# A minibinder for bacterial 7-methyl-GTP pyrophosphatase

The target is a bacterial 7-methyl-GTP pyrophosphatase, an enzyme that hydrolyses a methylated nucleotide.

Target sequence: MPQKQLILASTSKYRQELLSRLAYSYSAQAPLVDEEKEKDPSLAPQALAEKLADLKAASLKAADKVVIGGDQLVSFEGRIIGKAHTPERAIEQLMSMQGKTHDLITAICVYDGDKKIAYTDITRMHMKKMTRAQIERYVQLDNPIDCAGSYKIEKHGIMLFDKIESQDFTAIQGLPLIELGKILENANL

Starting binder, 64 residues: NLYYLMSKSKDFPPEDVPELYELLEKLLEKYKNGEPFTKLEQMGFDYFRKFFKENHGFDIRDYQ

Folding the sequences together gives this model.
């Protein structure tokens, strides 16, 4: 069986750094997907993340390639929590979630030629009960306006949590490397 | 106009644009009046400056 090229269908620097931990040679390419046009408001958050991961990987699939696509969403009380874009909106997002639990949904889809392998990690995020002043201080520290859910776990965001229920902490960062590693071990690389 | 440029952006869900534009308007009014920003207001203004500079090539401080 001919050896295939490994492609990461993502421009995310976080996902590139994560994939590099698995010691495969790979190239990163932008997926050929307009994510905003592909959003379907009738889909539950998990189904949407899985659809987008599939579309990204499928957009670059080829017989001589193994292609990884991924998508990550924050689900809170059945709603998708997007990027805040401004500090004021980041504060309001965190105020809505403080003292409560939300899910971080990390979906991957791998095309080994035409063979599709999919996996979804769900991490339960238990936020501390916090005052507005405490949340304002956090937002000033991390400026988390480009992160869904308005926190950067790798910076000071860990201070926001009472408990994190995770099977794979790398999924929090953007790729579930434990399961991805298993998938890639079985691929023609 | 700034609203239109924001509404065309792939960065923003269409439903968010009215609120984001309202925030921008408030910050621009403070800027034009010479009113000082709080730290959070300055961070938000810097976001909009970067957005318009990178995507449309101008500084919103100069927008008429």
């Amino acid at each position: 069986m001919p050896q295939k090229q490994l492609i990461l269908a993502s421009t995310s620097k976080y996902r590139q750094e994560l994939l590099s931990r698995l010691a495969y040679s790979y190239s990163a390419q932008a997926p050929l997907v307009d994510e905003e046009k592909e959003k379907d408001p009738s889909l539950a958050p998990q189904a949407l993340a899985e659809k987008l991961a599939d579309l990204k990987a499928a957009s670059l699939k080829a017989a001589d390639k193994v292609v990884i696509g991924g998508d990550q969403l924050v689900s809170f009380e059945g709603r998708i929590i997007g990027k805040a874009h401004t500090p004021e909106r980041a504060i309001e997002q965190l105020m809505s979630m403080q003292g409560k639990t939300h899910d971080l949904i990390t979906a991957i889809c791998v095309y080994d030629g035409d063979k599709k392998i999919a996996y979804t990690d769900i991490t339960r995020m238990h936020m501390k009960k916090m005052t507005r002043a405490q949340i304002e201080r956090y937002v000033q520290l991390d400026n988390p306006i480009d992160c869904a859910g308005s926190y950067k776990i790798e910076k000071h965001g860990i201070m926001l949590f009472d408990k994190i229920e995770s099977q794979d902490f790398t999924a929090i960062q953007g790729l579930p490397l434990i399961e991805l590693g298993k998938i890639l071990e079985n691929a023609n690389l | 106009n700034l609203y239109y440029l924001m509404s065309k952006s792939k960065d923003f869900p269409p439903e968010d644009v009215p609120e984001l534009y309202e925030l921008l308007e408030k910050l621009l009014e403070k800027y034009k009046n010479g009113e000082p920003f709080t730290k959070l207001e300055q961070m938000g203004f810097d976001y909009f400056r970067k957005f318009f500079k990178e995507n449309h090539g101008f500084d919103i401080r100069d927008y008429q």

The site centres on two stretches of the target. One runs from a loop (Lys83 to Thr86) into a helix bearing Pro87, Glu88, Arg89 and Ile91. The other includes helical Glu136, Val139 and Gln140, followed by loop residues Asn143 and Ile145.

All structures and binding outcomes here are computed predictions, untested by experiment. Each step is compared with the parent sequence, the best design up to that point, and only improvements are carried forward.

## 1. p.Met43Arg

Binder Met43, in helix 3, rests against target Pro87, Gln140 and Asn143. Arginine makes a far poorer predicted binder, with no reliable placement on the target. A long, charged side chain probably suits this partly nonpolar patch badly.

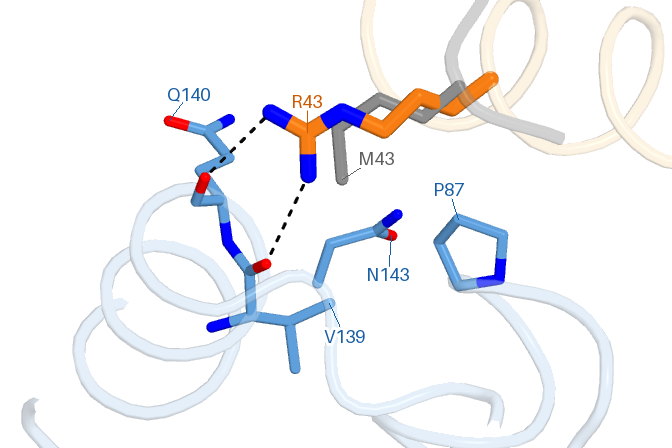
The p.Met43Arg substitution, with the old side chain gray, the new one orange, and target Pro87, Val139, Gln140 and Asn143 blue. Each close-up shows one of several predicted models, with close polar atoms joined by dashes; the text counts only contacts that most of the models share.

## 2. p.Lys10His + p.Tyr47Leu

Binder loop residue Lys10 forms a salt bridge with target Asp34. Tyr47, in binder helix 3, hydrogen-bonds to target His85 and lies against it and Ile145. Predicted affinity falls sharply, and the docking becomes uncertain. Losing either the aromatic ring or the charge pair could be responsible.

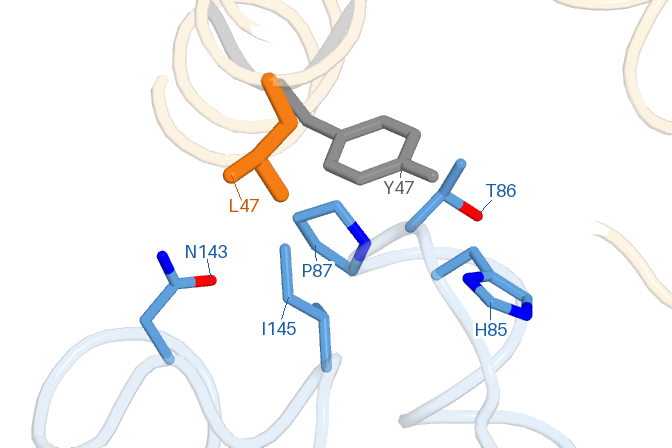
The p.Tyr47Leu substitution overlaid on the parent pose, near target His85, Thr86 and Ile145.

## 3. p.Phe12Gln + p.Met43Leu

Binder loop residue Phe12 leans on target His85, while Met43 meets target Pro87, Gln140 and Asn143. The result is a large predicted loss, without a dependable pose. Glutamine removes a ring and leucine is shorter and more branched than methionine, but their effects cannot be separated.

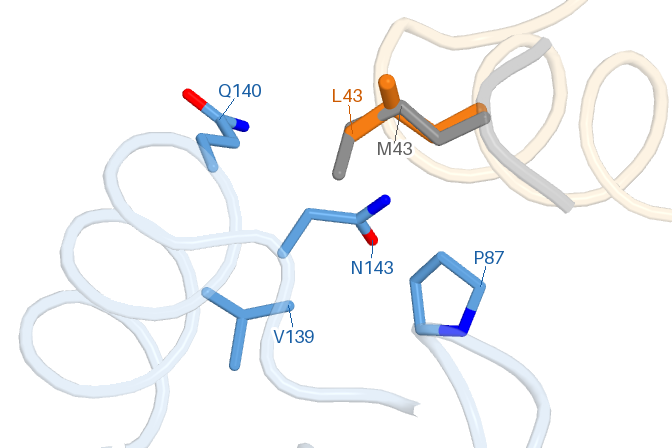
The p.Met43Leu substitution beside target Pro87, Val139, Gln140 and Asn143.

## 4. p.Leu20Ser

Leu20, in binder helix 2, touches target His85 and Arg89. The variant underperforms in silico, and its binding mode is unresolved. Serine is probably too small and polar to cover the histidine ring and the arginine's aliphatic stem.

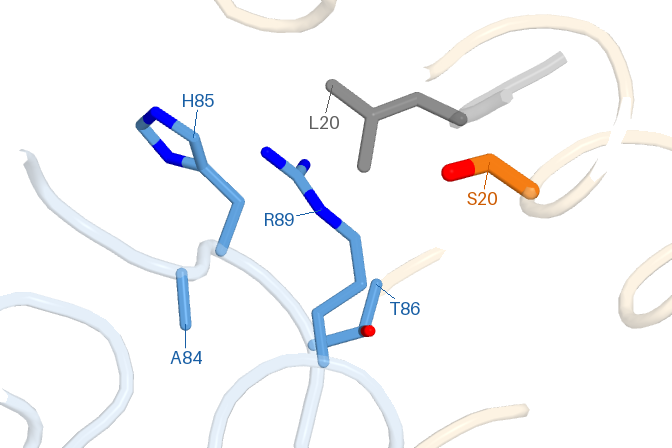
The p.Leu20Ser substitution with target Ala84, His85, Thr86 and Arg89.

## 5. p.Lys39Tyr

Lys39, in binder helix 3, lies against target Gln140. Predicted affinity drops steeply with tyrosine, and no convincing complex emerges. A rigid ring may not fit where a flexible chain does.

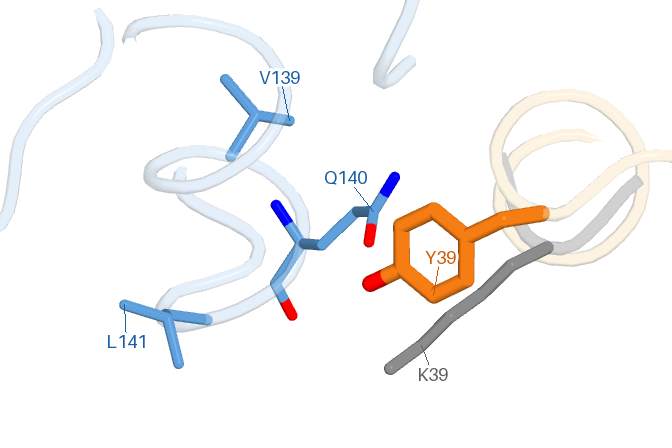
The p.Lys39Tyr substitution overlaid on the parent pose, near target Val139, Gln140 and Leu141.

## 6. p.Tyr47Phe

Binder Tyr47 contacts target His85 and Ile145 and hydrogen-bonds to the histidine. Predicted binding is essentially unchanged, so the parent sequence stays. Phenylalanine loses the hydrogen bond but keeps the packing, suggesting that the ring matters more than the hydroxyl.

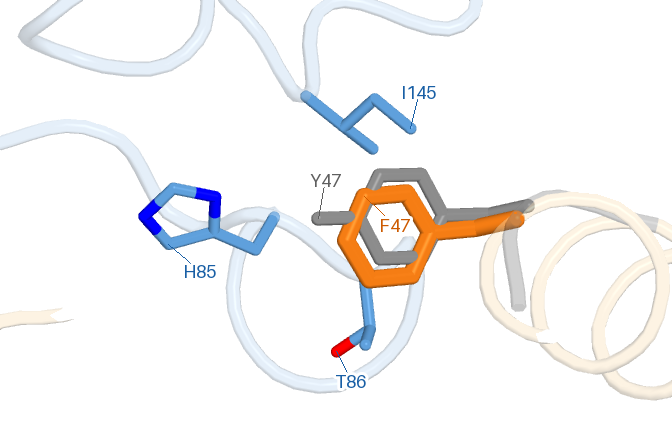
The p.Tyr47Phe substitution beside target His85, Thr86 and Ile145.

## 7. p.Glu19Trp + p.Met43Ser

Glu19, in binder helix 2, forms a salt bridge with target Arg89, and binder Met43 touches target Pro87, Gln140 and Asn143. This variant is a poorer predicted binder and cannot be placed with confidence. Lost methionine packing would fit steps 1 and 3, although the tryptophan may contribute.

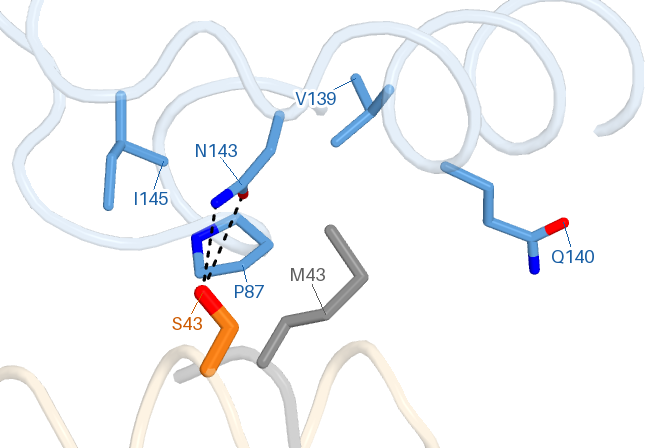
The p.Met43Ser substitution near target Pro87, Gln140 and Asn143.

## 8. p.Leu40Ile

Leu40, in binder helix 3, contacts target Ile91, Glu136 and Gln140. Its isomer outperforms it in silico and enters the parent sequence. Ile40 trades target Glu136 for Pro87, and binder Tyr47 gains contact with target Thr86. Branching nearer the backbone seems to match the nonpolar surface of Pro87 and Ile91 better.

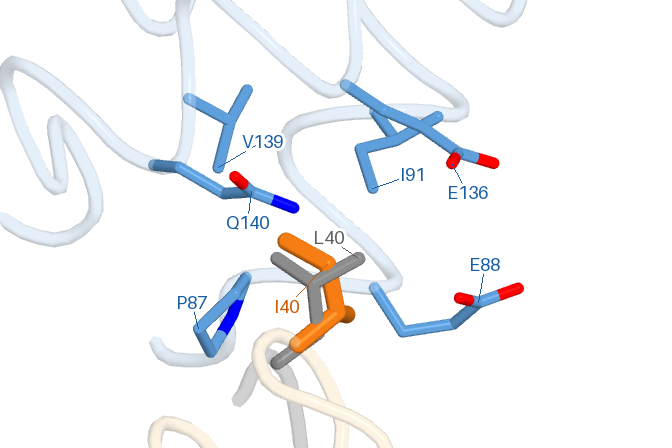
The p.Leu40Ile substitution among target Pro87, Ile91, Glu136 and Gln140.

## 9. p.Leu23Glu

In the current parent, Leu23 of binder helix 2 lies against target Glu88 and Arg89. Predicted affinity rises, and glutamate is retained. Glu23 touches target Thr86 and hydrogen-bonds to it. An acceptor plausibly suits this polar start of a target helix better than a hydrocarbon does.

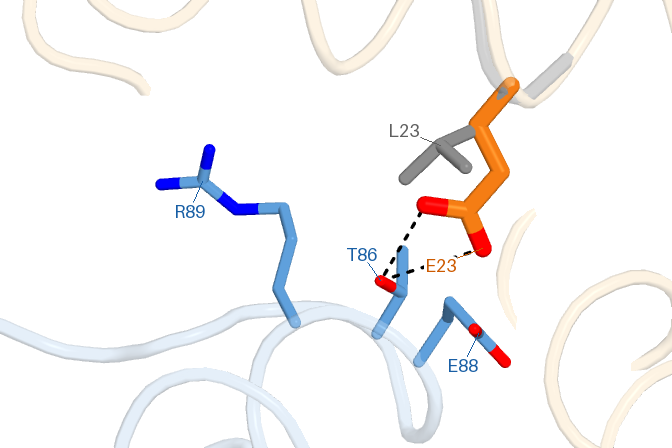
The p.Leu23Glu substitution with target Thr86, Glu88 and Arg89.

## 10. p.Pro13Ala + p.Asp16Gln

Binder loop residue Pro13 only grazes target His85, while Asp16, in binder helix 2, forms a salt bridge with target Arg89. The pair brings a predicted gain, and both are carried forward. Ala13 makes no persistent target contact. Gln16 gives up the salt bridge for a hydrogen bond to the backbone of target Lys83, and binder Glu23 now also touches target Glu88. The new bond, a freer loop or both may explain the gain.

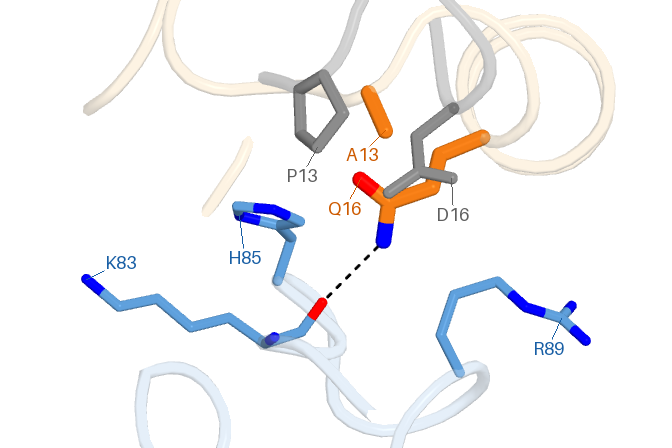
The p.Pro13Ala + p.Asp16Gln substitutions near target Lys83, His85 and Arg89.

## 11. p.Glu23Asp

Binder Glu23 hydrogen-bonds to target Thr86 and touches Glu88. Shortening it gives a predicted loss. Asp23 forms a salt bridge with target Arg89, but loses the Thr86 bond and sits near the like charge of Glu88. Glutamate's reach appears to matter more than charge alone.

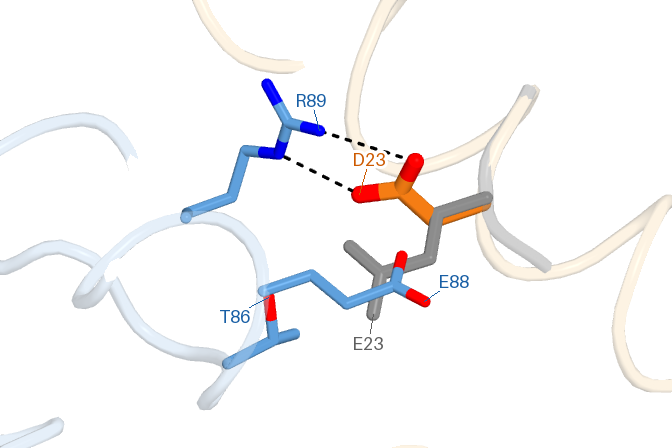
The p.Glu23Asp substitution with target Thr86, Glu88 and Arg89.

## 12. p.Gly44Val

Gly44, in binder helix 3, makes only glancing contact with target Pro87. The valine variant underperforms severely in silico and has no trustworthy pose. Glycine probably allows a close approach that a branched side chain blocks.

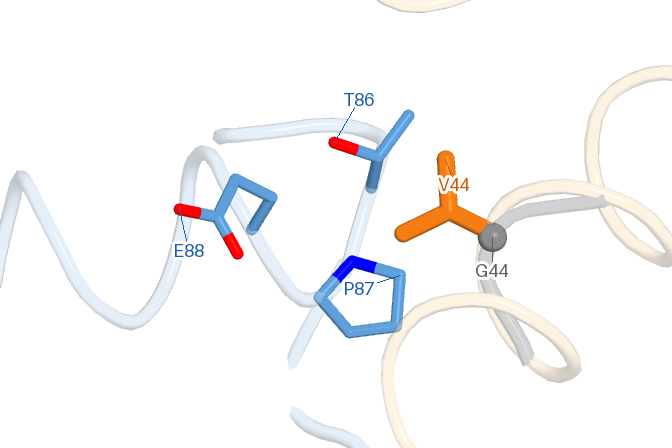
The p.Gly44Val substitution overlaid on the parent pose, near target Thr86, Pro87 and Glu88.

## 13. p.Phe12Glu + p.Lys39Asn

Binder Phe12 rests on target His85, and binder Lys39 on target Gln140. Predicted affinity falls a long way. Each new residue hydrogen-bonds to its predecessor's partner, but binder Asp11 loses its backbone hydrogen bond to His85, and binder Glu23 leaves target Glu88. The added bonds apparently do not make up for these disturbances, though neither substitution is tested alone.

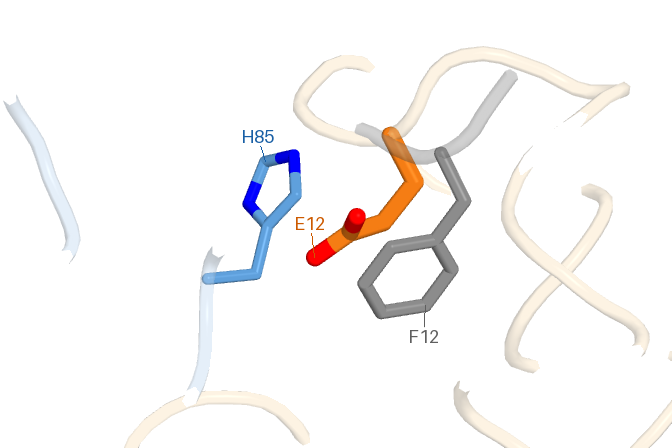
The p.Phe12Glu substitution beside target His85.

## 14. p.Phe12Tyr + p.Tyr47Phe

Binder Phe12 touches target His85, and Tyr47 now lies against target His85, Thr86 and Ile145. The combination is a poorer predicted binder. Both rings keep their partners, while binder Glu19 loses its packing against target Arg89. Step 6 points suspicion toward Tyr12, but it used a different parent, and the contacts offer no clear explanation.

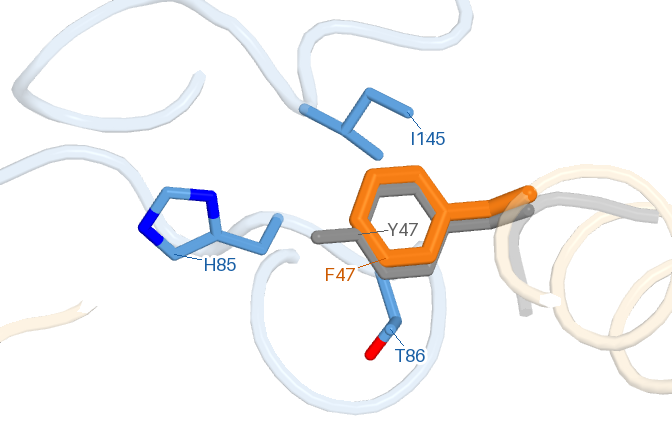
The p.Tyr47Phe substitution with target His85, Thr86 and Ile145.

## 15. p.Phe12Arg

The ring of binder Phe12 sits against target His85. Replacing it with arginine causes a large predicted loss. Arg12 still touches His85, but binder Asp11 exchanges its backbone hydrogen bond to that residue for a salt bridge with target Lys83. Together with step 13, this suggests that phenylalanine holds the loop in position for the backbone bond.

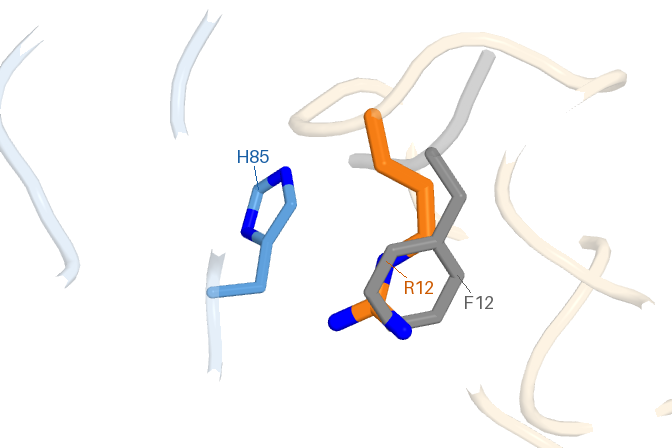
The p.Phe12Arg substitution beside target His85.

## 16. p.Glu19Lys

Binder Glu19 lies along target Arg89 and pairs with its charge. Predicted affinity holds about level, and the parent sequence is kept. Lys19 preserves the packing without the salt bridge, so that charge pair probably contributes little.

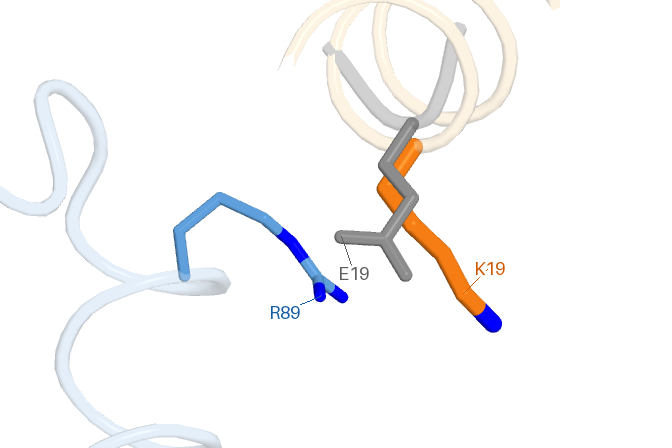
The p.Glu19Lys substitution beside target Arg89.

## The resulting design

The best design carries p.Pro13Ala + p.Asp16Gln + p.Leu23Glu + p.Leu40Ile. It is a far better predicted binder than the starting sequence, with a confidently modelled interface.

Final sequence: NLYYLMSKSKDFAPEQVPELYEELEKLLEKYKNGEPFTKIEQMGFDYFRKFFKENHGFDIRDYQ

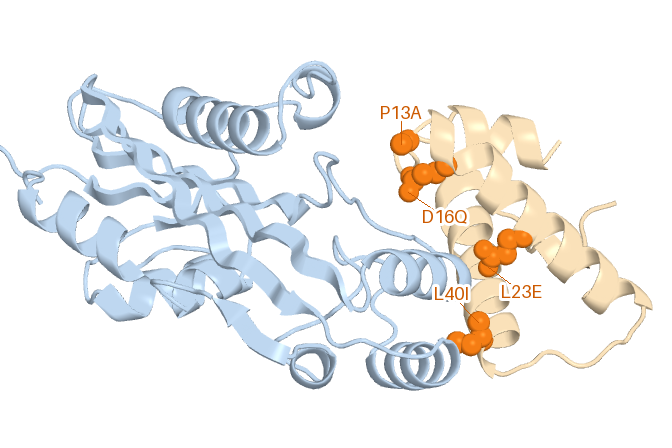
The whole final complex, with the target pale blue, the binder pale orange and side chains that differ from the start as orange spheres.

## What this target wants from a binder

The predictions favor nonpolar packing around target His85, supplied by binder Phe12, Leu20 and Tyr47, alongside the backbone hydrogen bond of binder Asp11. Phenylalanine is the best residue tried at position 12. Position 47 appears to want an aromatic ring, with the hydroxyl dispensable at least in the starting design.

Against target Pro87 and its neighbours, the predictions favor isoleucine at binder position 40, methionine at 43 and glycine at 44, with flexible Lys39 beside target Gln140. Polar contacts seem to depend on reach: binder Glu23 bonds to target Thr86 where aspartate does not, and binder Gln16, favored together with Ala13, reaches the backbone of target Lys83.

The changes to avoid are charge at binder positions 12 or 43, a small polar residue at 20, a bulky ring at 39 and a branched side chain at 44. Salt bridges to target Arg89 are a poor guide to predicted affinity, which appears to depend more on close fit and well-placed hydrogen bonds.